The target is a GNAT family N-acetyltransferase from Alcaligenaceae.

Target sequence: MLVEAASLCLVDQDLTLRLDITCHHNPVEGWPAFYQFSMQQNDQIAGVIHLRIGDQAELTGHLGHIGYEVFPDFRGQRFALRATQLLLPLARQNGLQELWITCNPDNVPSLKTCMRLGADYIDQVPVPEDCPMYERGERVKCRFRLRL

Starting binder sequence: MESFKEELVKELLEFLRRAARSAGGRYELLKPEIEELEKSIRKLKDVSEEELEKAVRRVLKIFYEMFGDQVFEEIKSILKKVASR

This is the structural model for those sequences.
């Protein structure tokens, strides 16, 4: 059962996370529950971040608990880092003891975000062939682990 | 059959259009992913009968990840239809 996010202060200076989607139900057994937030600066949408909750193999594998994108015009303000930090209490409240984050090996900004979070680099794993990432041409993910 | 796949593709494209309309201001965030999902739906007509259910599950997981609880009932409906073909 997902924890209600409305009781949390999800603001860091000029960055606000607005809850757009909560998915409490899994129509197929094993699909993880999740939150999706928009990142907002001064009422403009600057990006999106997902927090996925569960212990499914894909979450500790190629997909991760955290996924994000910051729009080009809003980059350079560490929004991905700041947004992830804002979600750590929610991840803990949902019972996660560790948070997995994955990124493509050539995604330097995301690699830097993981390092700045203090996450441990673990390894690289293949993207499954039956995954949308694979169809987009992604083959390998770097895995990082942050102990909560 | 070809008729089943053609009707399924039509149904999934209509489902995507409805879900995209309900995204409101989030549409610009989702537009590249919506376009990618549309391509995946259209490719279902080229999938063998033996692989169809697996391919449909993969497509529906993208709907789930993109739209959350609001697409739950339609995902279940489509899975039943494919299983009973």
């Amino acid at each position: 059962m997902l924890v209600e996010a409305a009781s949390l202060c999800l603001v860091d200076q000029d960055l606000t996370l607005r809850l757009d989607i909560t998915c409490h139900h899994n129509p197929v057994e094993g699909w993880p529950a999740f939150y999706q937030f928009s990142m907002q600066q001064n009422d403009q949408i600057a990006g999106v971040i997902h927090l996925r909750i569960g212990d499914q193999a894909e979450l500790t594998g190629h997909l991760g608990h955290i996924g994000y994108e910051v729009f080009p015009d809003f980059r350079g303000q560490r929004f991905a880092l700041r947004a992830t930090q804002l979600l750590l209490p929610l991840a803990r409240q949902n019972g996660l003891q560790e948070l997995w984050i994955t990124c493509n090996p050539d995604n330097v900004p995301s690699l830097k975000t993981c390092m700045r979070l203090g996450a441990d680099y673990i390894d690289q794993v293949p993207v499954p062939e039956d995954c949308p990432m694979y169809e987009r041409g992604e083959r390998v993910k770097c895995r990082f682990r942050l102990r909560l | 059959m070809e008729s089943f796949k053609e009707e399924l593709v039509k149904e999934l494209l209509e489902f995507l259009r409805r879900a995209a309309r309900s995204a409101g201001g989030r549409y610009e965030l989702l537009k590249p992913e919506i376009e990618e999902l549309e391509k995946s739906i259209r490719k279902l007509k080229d999938v063998s009968e033996e692989e169809l259910e697996k391919a449909v599950r993969r497509v529906l997981k993208i709907f789930y990840e993109m739209f959350g609880d609001q697409v739950f009932e339609e995902i279940k409906s489509i899975l039943k239809k494919v299983a009973s073909r």

All structures and binding effects here are computed predictions, and experiments might show something different.

Design 1 makes the binder substitutions Tyr64→Lys/Asp69→Leu. Tyr64, in helix 3, rests against target Cys23, Asn26, Pro27, Trp31 and Phe34 and hydrogen-bonds to the target backbone at His25 and Pro32. Asp69, in helix 4, touches target Cys23 and hydrogen-bonds to His24. Predicted affinity is far lower than at the start. No reliable binding position emerges, plausibly because an aromatic anchor and its neighbouring hydrogen bonds are lost together.

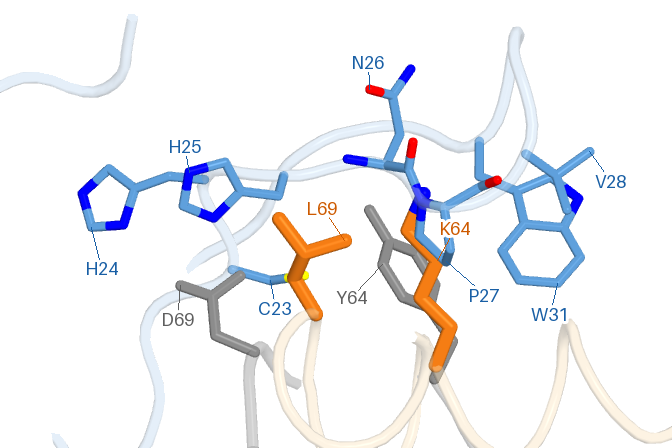
Tyr64→Lys/Asp69→Leu overlaid on the earlier pose near target Cys23 to Val28 and Trp31, with old side chains gray, new ones orange and target residues blue. Here and below, any dashes link polar atoms that lie close in one sampled model; the text goes by what most predictions agree on, which may be fewer bonds.

Design 2, Arg58→Asn/Asp69→Asn, changes the same aspartate and a helix 3 arginine lying against target Asp130. It scores far below the starting binder, and its placement is uncertain. Asparagine resembles aspartate in size but is neutral, so charge at position 69 may matter, although losing Arg58 could also be responsible.

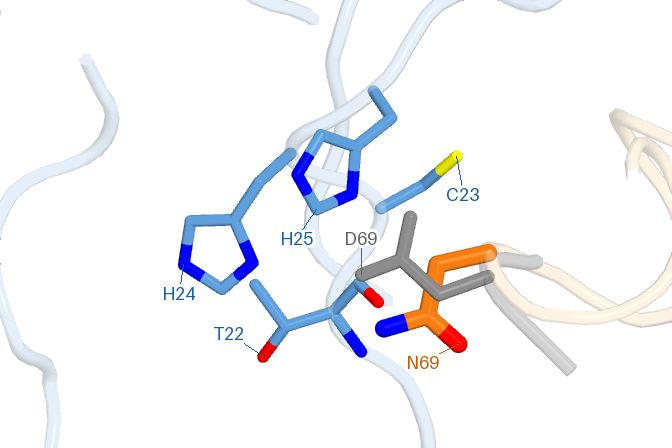
Asp69→Asn overlaid on the earlier pose beside target Thr22 to His25.

In design 3, Tyr64→Phe/Glu65→Asp removes the tyrosine hydroxyl and shortens the adjacent glutamate, which grazes target Phe34, Gln36 and His50. Predicted affinity is much lower, with no dependable interface. Phenylalanine keeps the ring, which suggests that the hydroxyl, the glutamate's reach or both are needed.

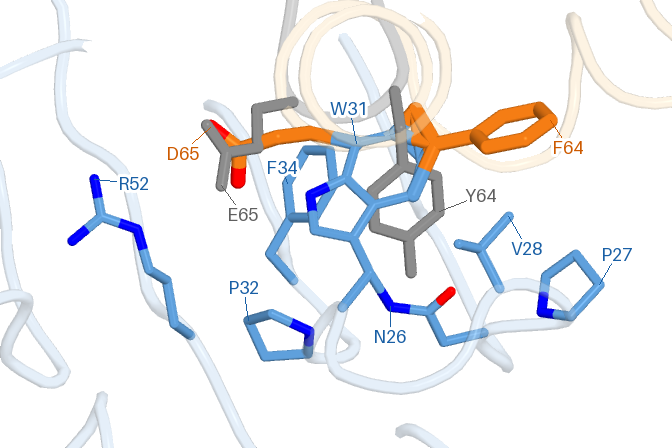
Tyr64→Phe/Glu65→Asp with target Pro27, Trp31, Pro32, Phe34 and Arg52.

Design 4 carries Arg26→Gln/Glu36→Ser. From a binder loop, Arg26 contacts target Asp20 and Ile21 and hydrogen-bonds to Gln36, while Glu36 in helix 2 only brushes target Arg136. The pair scores far below the running best and cannot be placed reliably. Losing a long, positive side chain beside Asp20 is a possible cause.

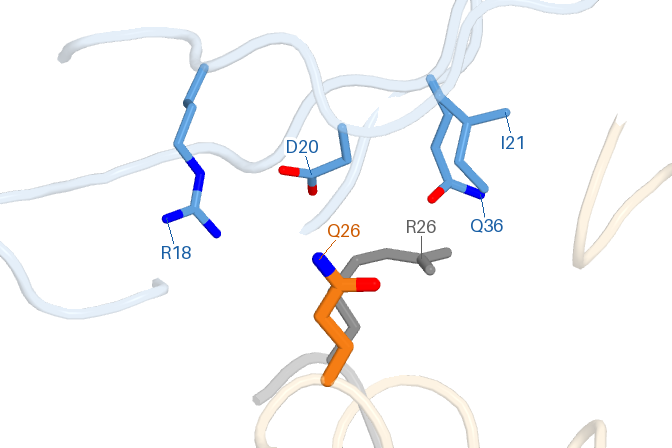
Arg26→Gln overlaid on the earlier pose near target Arg18, Asp20, Ile21 and Gln36.

Design 5, Phe67→Glu/Lys76→His, replaces a helix 3 ring that skims target Ile21 and a helix 4 lysine resting on target Pro27. Predicted affinity is lower, and the new contacts are unclear. A charge may be poorly tolerated in place of the ring, or histidine may fit the proline less well.

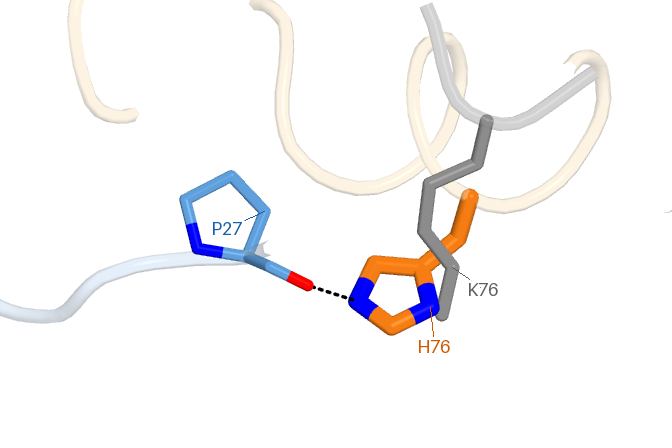
Lys76→His beside target Pro27.

Design 6 is Lys43→Arg/Glu65→Asp, which again shortens Glu65 and changes a helix 2 lysine in marginal contact with target Glu135. It scores far below the running best, without a settled pose. The exchange at position 43 is conservative and Asp65 also appears in design 3, so suspicion falls on the shorter acid, though it is never tested alone.

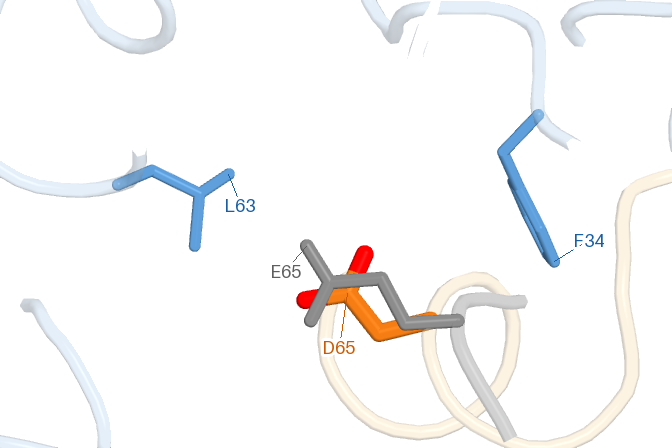
Glu65→Asp overlaid on the earlier pose near target Phe34 and Leu63.

In design 7, Lys54→Glu/Asp69→Asn reverses a helix 3 charge at the edge of target Asp130 and neutralises the aspartate bonded to target His24. Predicted affinity is far lower, and the binding mode is unresolved. This again suggests a need for an acid at position 69, but Glu54 might also repel Asp130.

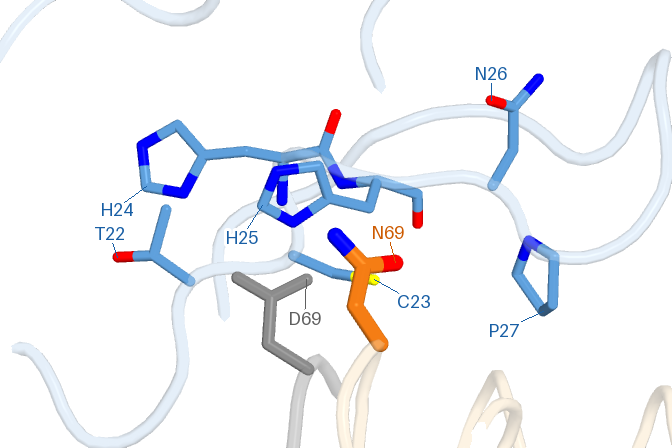
Asp69→Asn overlaid on the earlier pose along target Thr22 to Pro27.

Design 8, Arg26→Pro/Phe67→Met, alters two residues near target Ile21, including the arginine bonded to target Gln36. It scores below the running best and yields no trustworthy complex. Proline cannot donate that hydrogen bond and may also distort the loop.

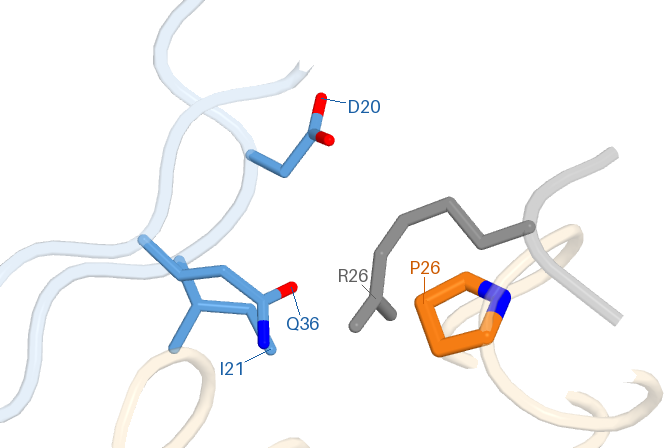
Arg26→Pro overlaid on the earlier pose near target Asp20, Ile21 and Gln36.

Design 9 carries Leu30→Ile/Lys61→Phe. Leu30, in helix 2, has no persistent target contact, while Lys61, in helix 3, lies against target Trp31 and forms a salt bridge with target Glu58. Predicted affinity is higher, and both substitutions pass into the running best. Ile30 likewise makes no lasting contact, but Phe61 nestles among target Trp31, Leu63 and Pro132. Binder Arg58 gains contact with target Cys131 and Pro132, and the backbone of binder Glu65 bonds to target Gln36, while binder Tyr64 loses its bond to target His25. Covering this nonpolar patch with a ring probably outweighs the lost salt bridge, although Ile30 may contribute indirectly.

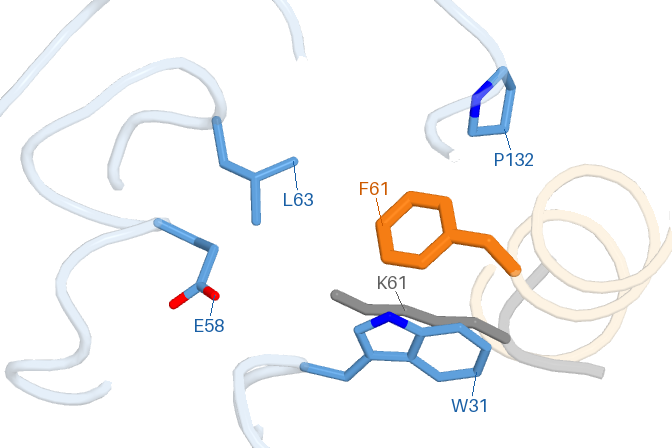
Lys61→Phe with target Trp31, Glu58, Leu63 and Pro132.

Design 10, Arg26→Glu/Gly68→Ala, changes the arginine beside target Asp20 and a loop glycine lightly touching target Ile21 to Cys23 and Phe34. It scores far below design 9, with an uncertain pose. Glutamate may repel Asp20, and alanine may strain the turn or crowd the target.

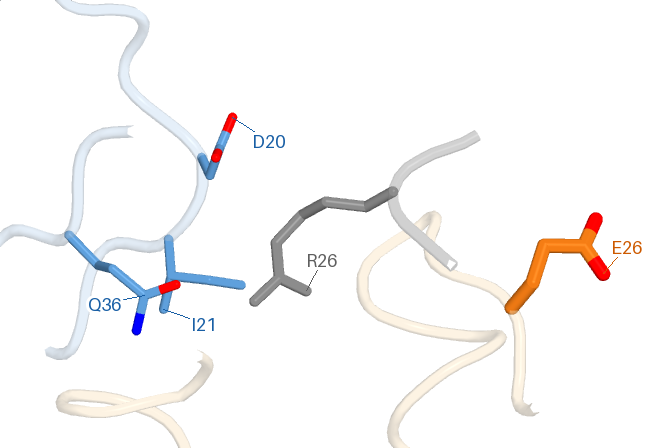
Arg26→Glu overlaid on the earlier pose near target Asp20, Ile21 and Gln36.

In design 11, Leu60→Phe/Leu79→Phe enlarges leucines in helices 3 and 4 that just reach target Trp31 and Val28, respectively. Predicted affinity is much lower. There are no reliable contacts to explain this, though the rings might disturb the binder's own packing.

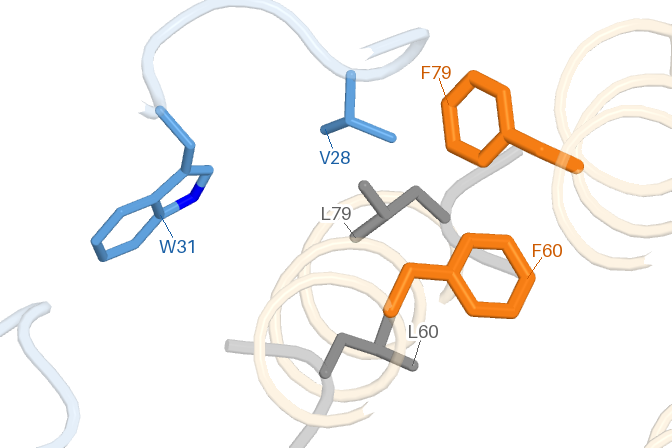
Leu60→Phe/Leu79→Phe with target Val28 and Trp31.

Design 12 is Arg58→Gln/Glu65→Val. In the running best, Arg58 lies along target Asp130 to Pro132 and bonds to the backbone of Glu129, while Glu65 forms a salt bridge with target Arg52. The design scores far below the running best and has no convincing placement. Both replacements are shorter and neutral, which probably sacrifices charge pairing at two sites.

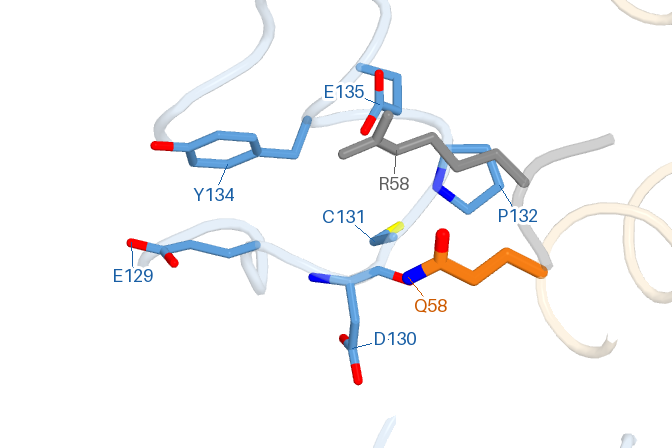
Arg58→Gln with target Glu129 to Pro132, Tyr134 and Glu135.

Design 13, Glu33→Lys/Arg57→Glu, reverses two charges. Glu33 in helix 2 sits near the similarly charged target Glu69, and Arg57 in helix 3 grazes target Val28, Trp31 and Asp130. Predicted affinity is far lower, and the interface is ill defined. Any relief of repulsion at position 33 may be outweighed by placing an acid near Asp130.

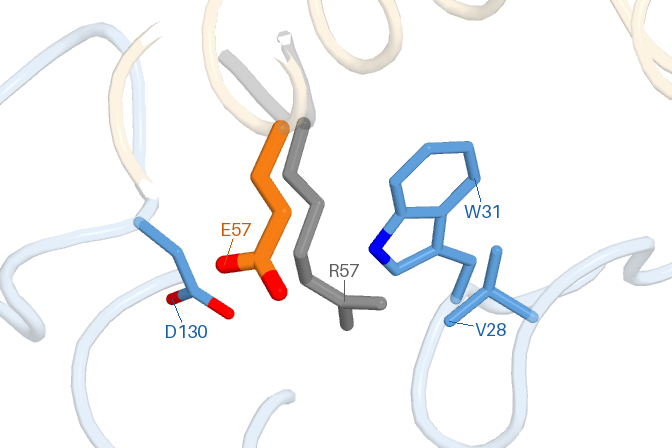
Arg57→Glu overlaid on the earlier pose near target Val28, Trp31 and Asp130.

Design 14, Arg57→Val/Phe72→Asn, replaces the same arginine and a helix 4 ring lying across target His25, Asn26 and Pro27. It scores below the running best. The binder docks differently, with Val57 against target Phe71 and Asn72 lacking a consistent partner. Arg57 may help favor the original orientation, but the two effects cannot be separated.

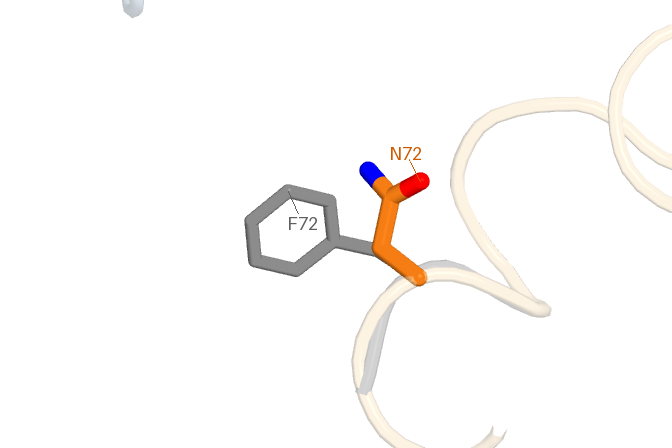
Phe72→Asn, with the earlier binder superimposed on this design's pose.

In design 15, Tyr64→Leu/Glu65→Phe replaces the tyrosine bonded to the backbone of target Pro32 and the glutamate paired with target Arg52. Predicted affinity is far lower than for design 9, and no clear binding mode appears. Neither new side chain can make those polar interactions, which likely accounts for the drop.

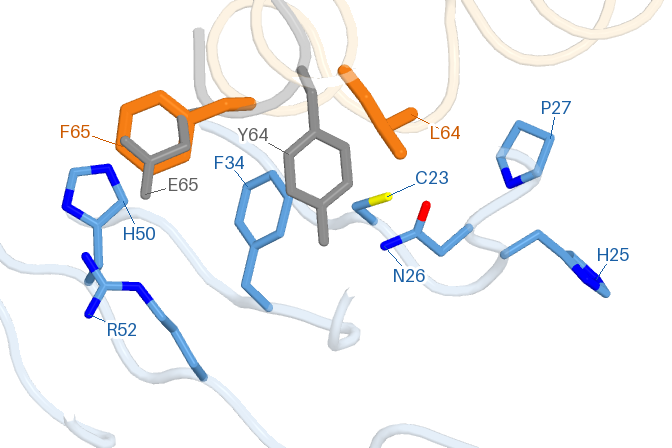
Tyr64→Leu/Glu65→Phe with target Cys23, Pro27, Phe34, His50 and Arg52.

Design 16 carries Asp69→Glu/Phe72→Asn. Asp69 touches target Cys23 and His24 and hydrogen-bonds to the His24 side chain and the backbone of His24 and His25, while Phe72 covers target His25 to Pro27. The pair scores far above design 9 and becomes the running best. Binder Glu69 keeps the Cys23 contact and the backbone bonds but releases the His24 side chain. Asn72 bonds to the backbone of target His25 and touches Pro27. The longer acid and small amide may together suit this loop's exposed backbone. Neither can take sole credit, particularly as Asn72 makes no such bond in design 14.

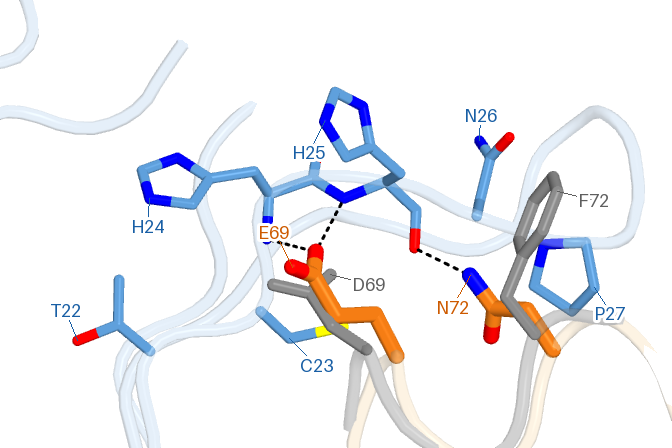
Asp69→Glu/Phe72→Asn along target Thr22 to Pro27.

Design 16 is the best overall. It carries Leu30→Ile/Lys61→Phe/Asp69→Glu/Phe72→Asn, has a confidently modelled interface, and its predicted affinity is far higher than that of the starting binder.

Final binder sequence: MESFKEELVKELLEFLRRAARSAGGRYELIKPEIEELEKSIRKLKDVSEEELEKAVRRVLFIFYEMFGEQVNEEIKSILKKVASR

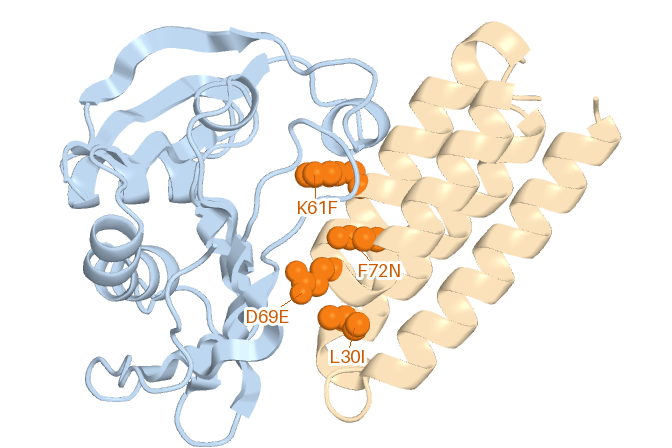
The final complex, with the target pale blue, the binder pale orange and side chains that differ from the start as orange spheres.

The predictions favor a binder with an aromatic centre: Phe61 on the target's Trp31, Pro32, Leu63 and Pro132 patch, and Tyr64 against the surface from Cys23 to Phe34, hydrogen-bonded to its backbone. Beside these, they favor an acid at binder position 69, best as glutamate paired with Asn72, to engage the backbone of target His24 and His25. Long charged side chains surround this centre, with binder Arg26 at target Asp20 and Gln36, Arg58 at target Glu129 to Pro132 and Glu135, and Glu65 at target Arg52. Further packing comes from binder Leu29 on target Ile45, Val48 and Phe71, Ile62 on target Pro132, and Ile75 and Lys76 on target Pro27. Although all the evidence comes from paired substitutions, the predictions argue against replacing binder Tyr64 or the arginines at 26, 57 and 58, shortening or neutralising Glu65, removing the charge at 69, or putting rings at both 60 and 79.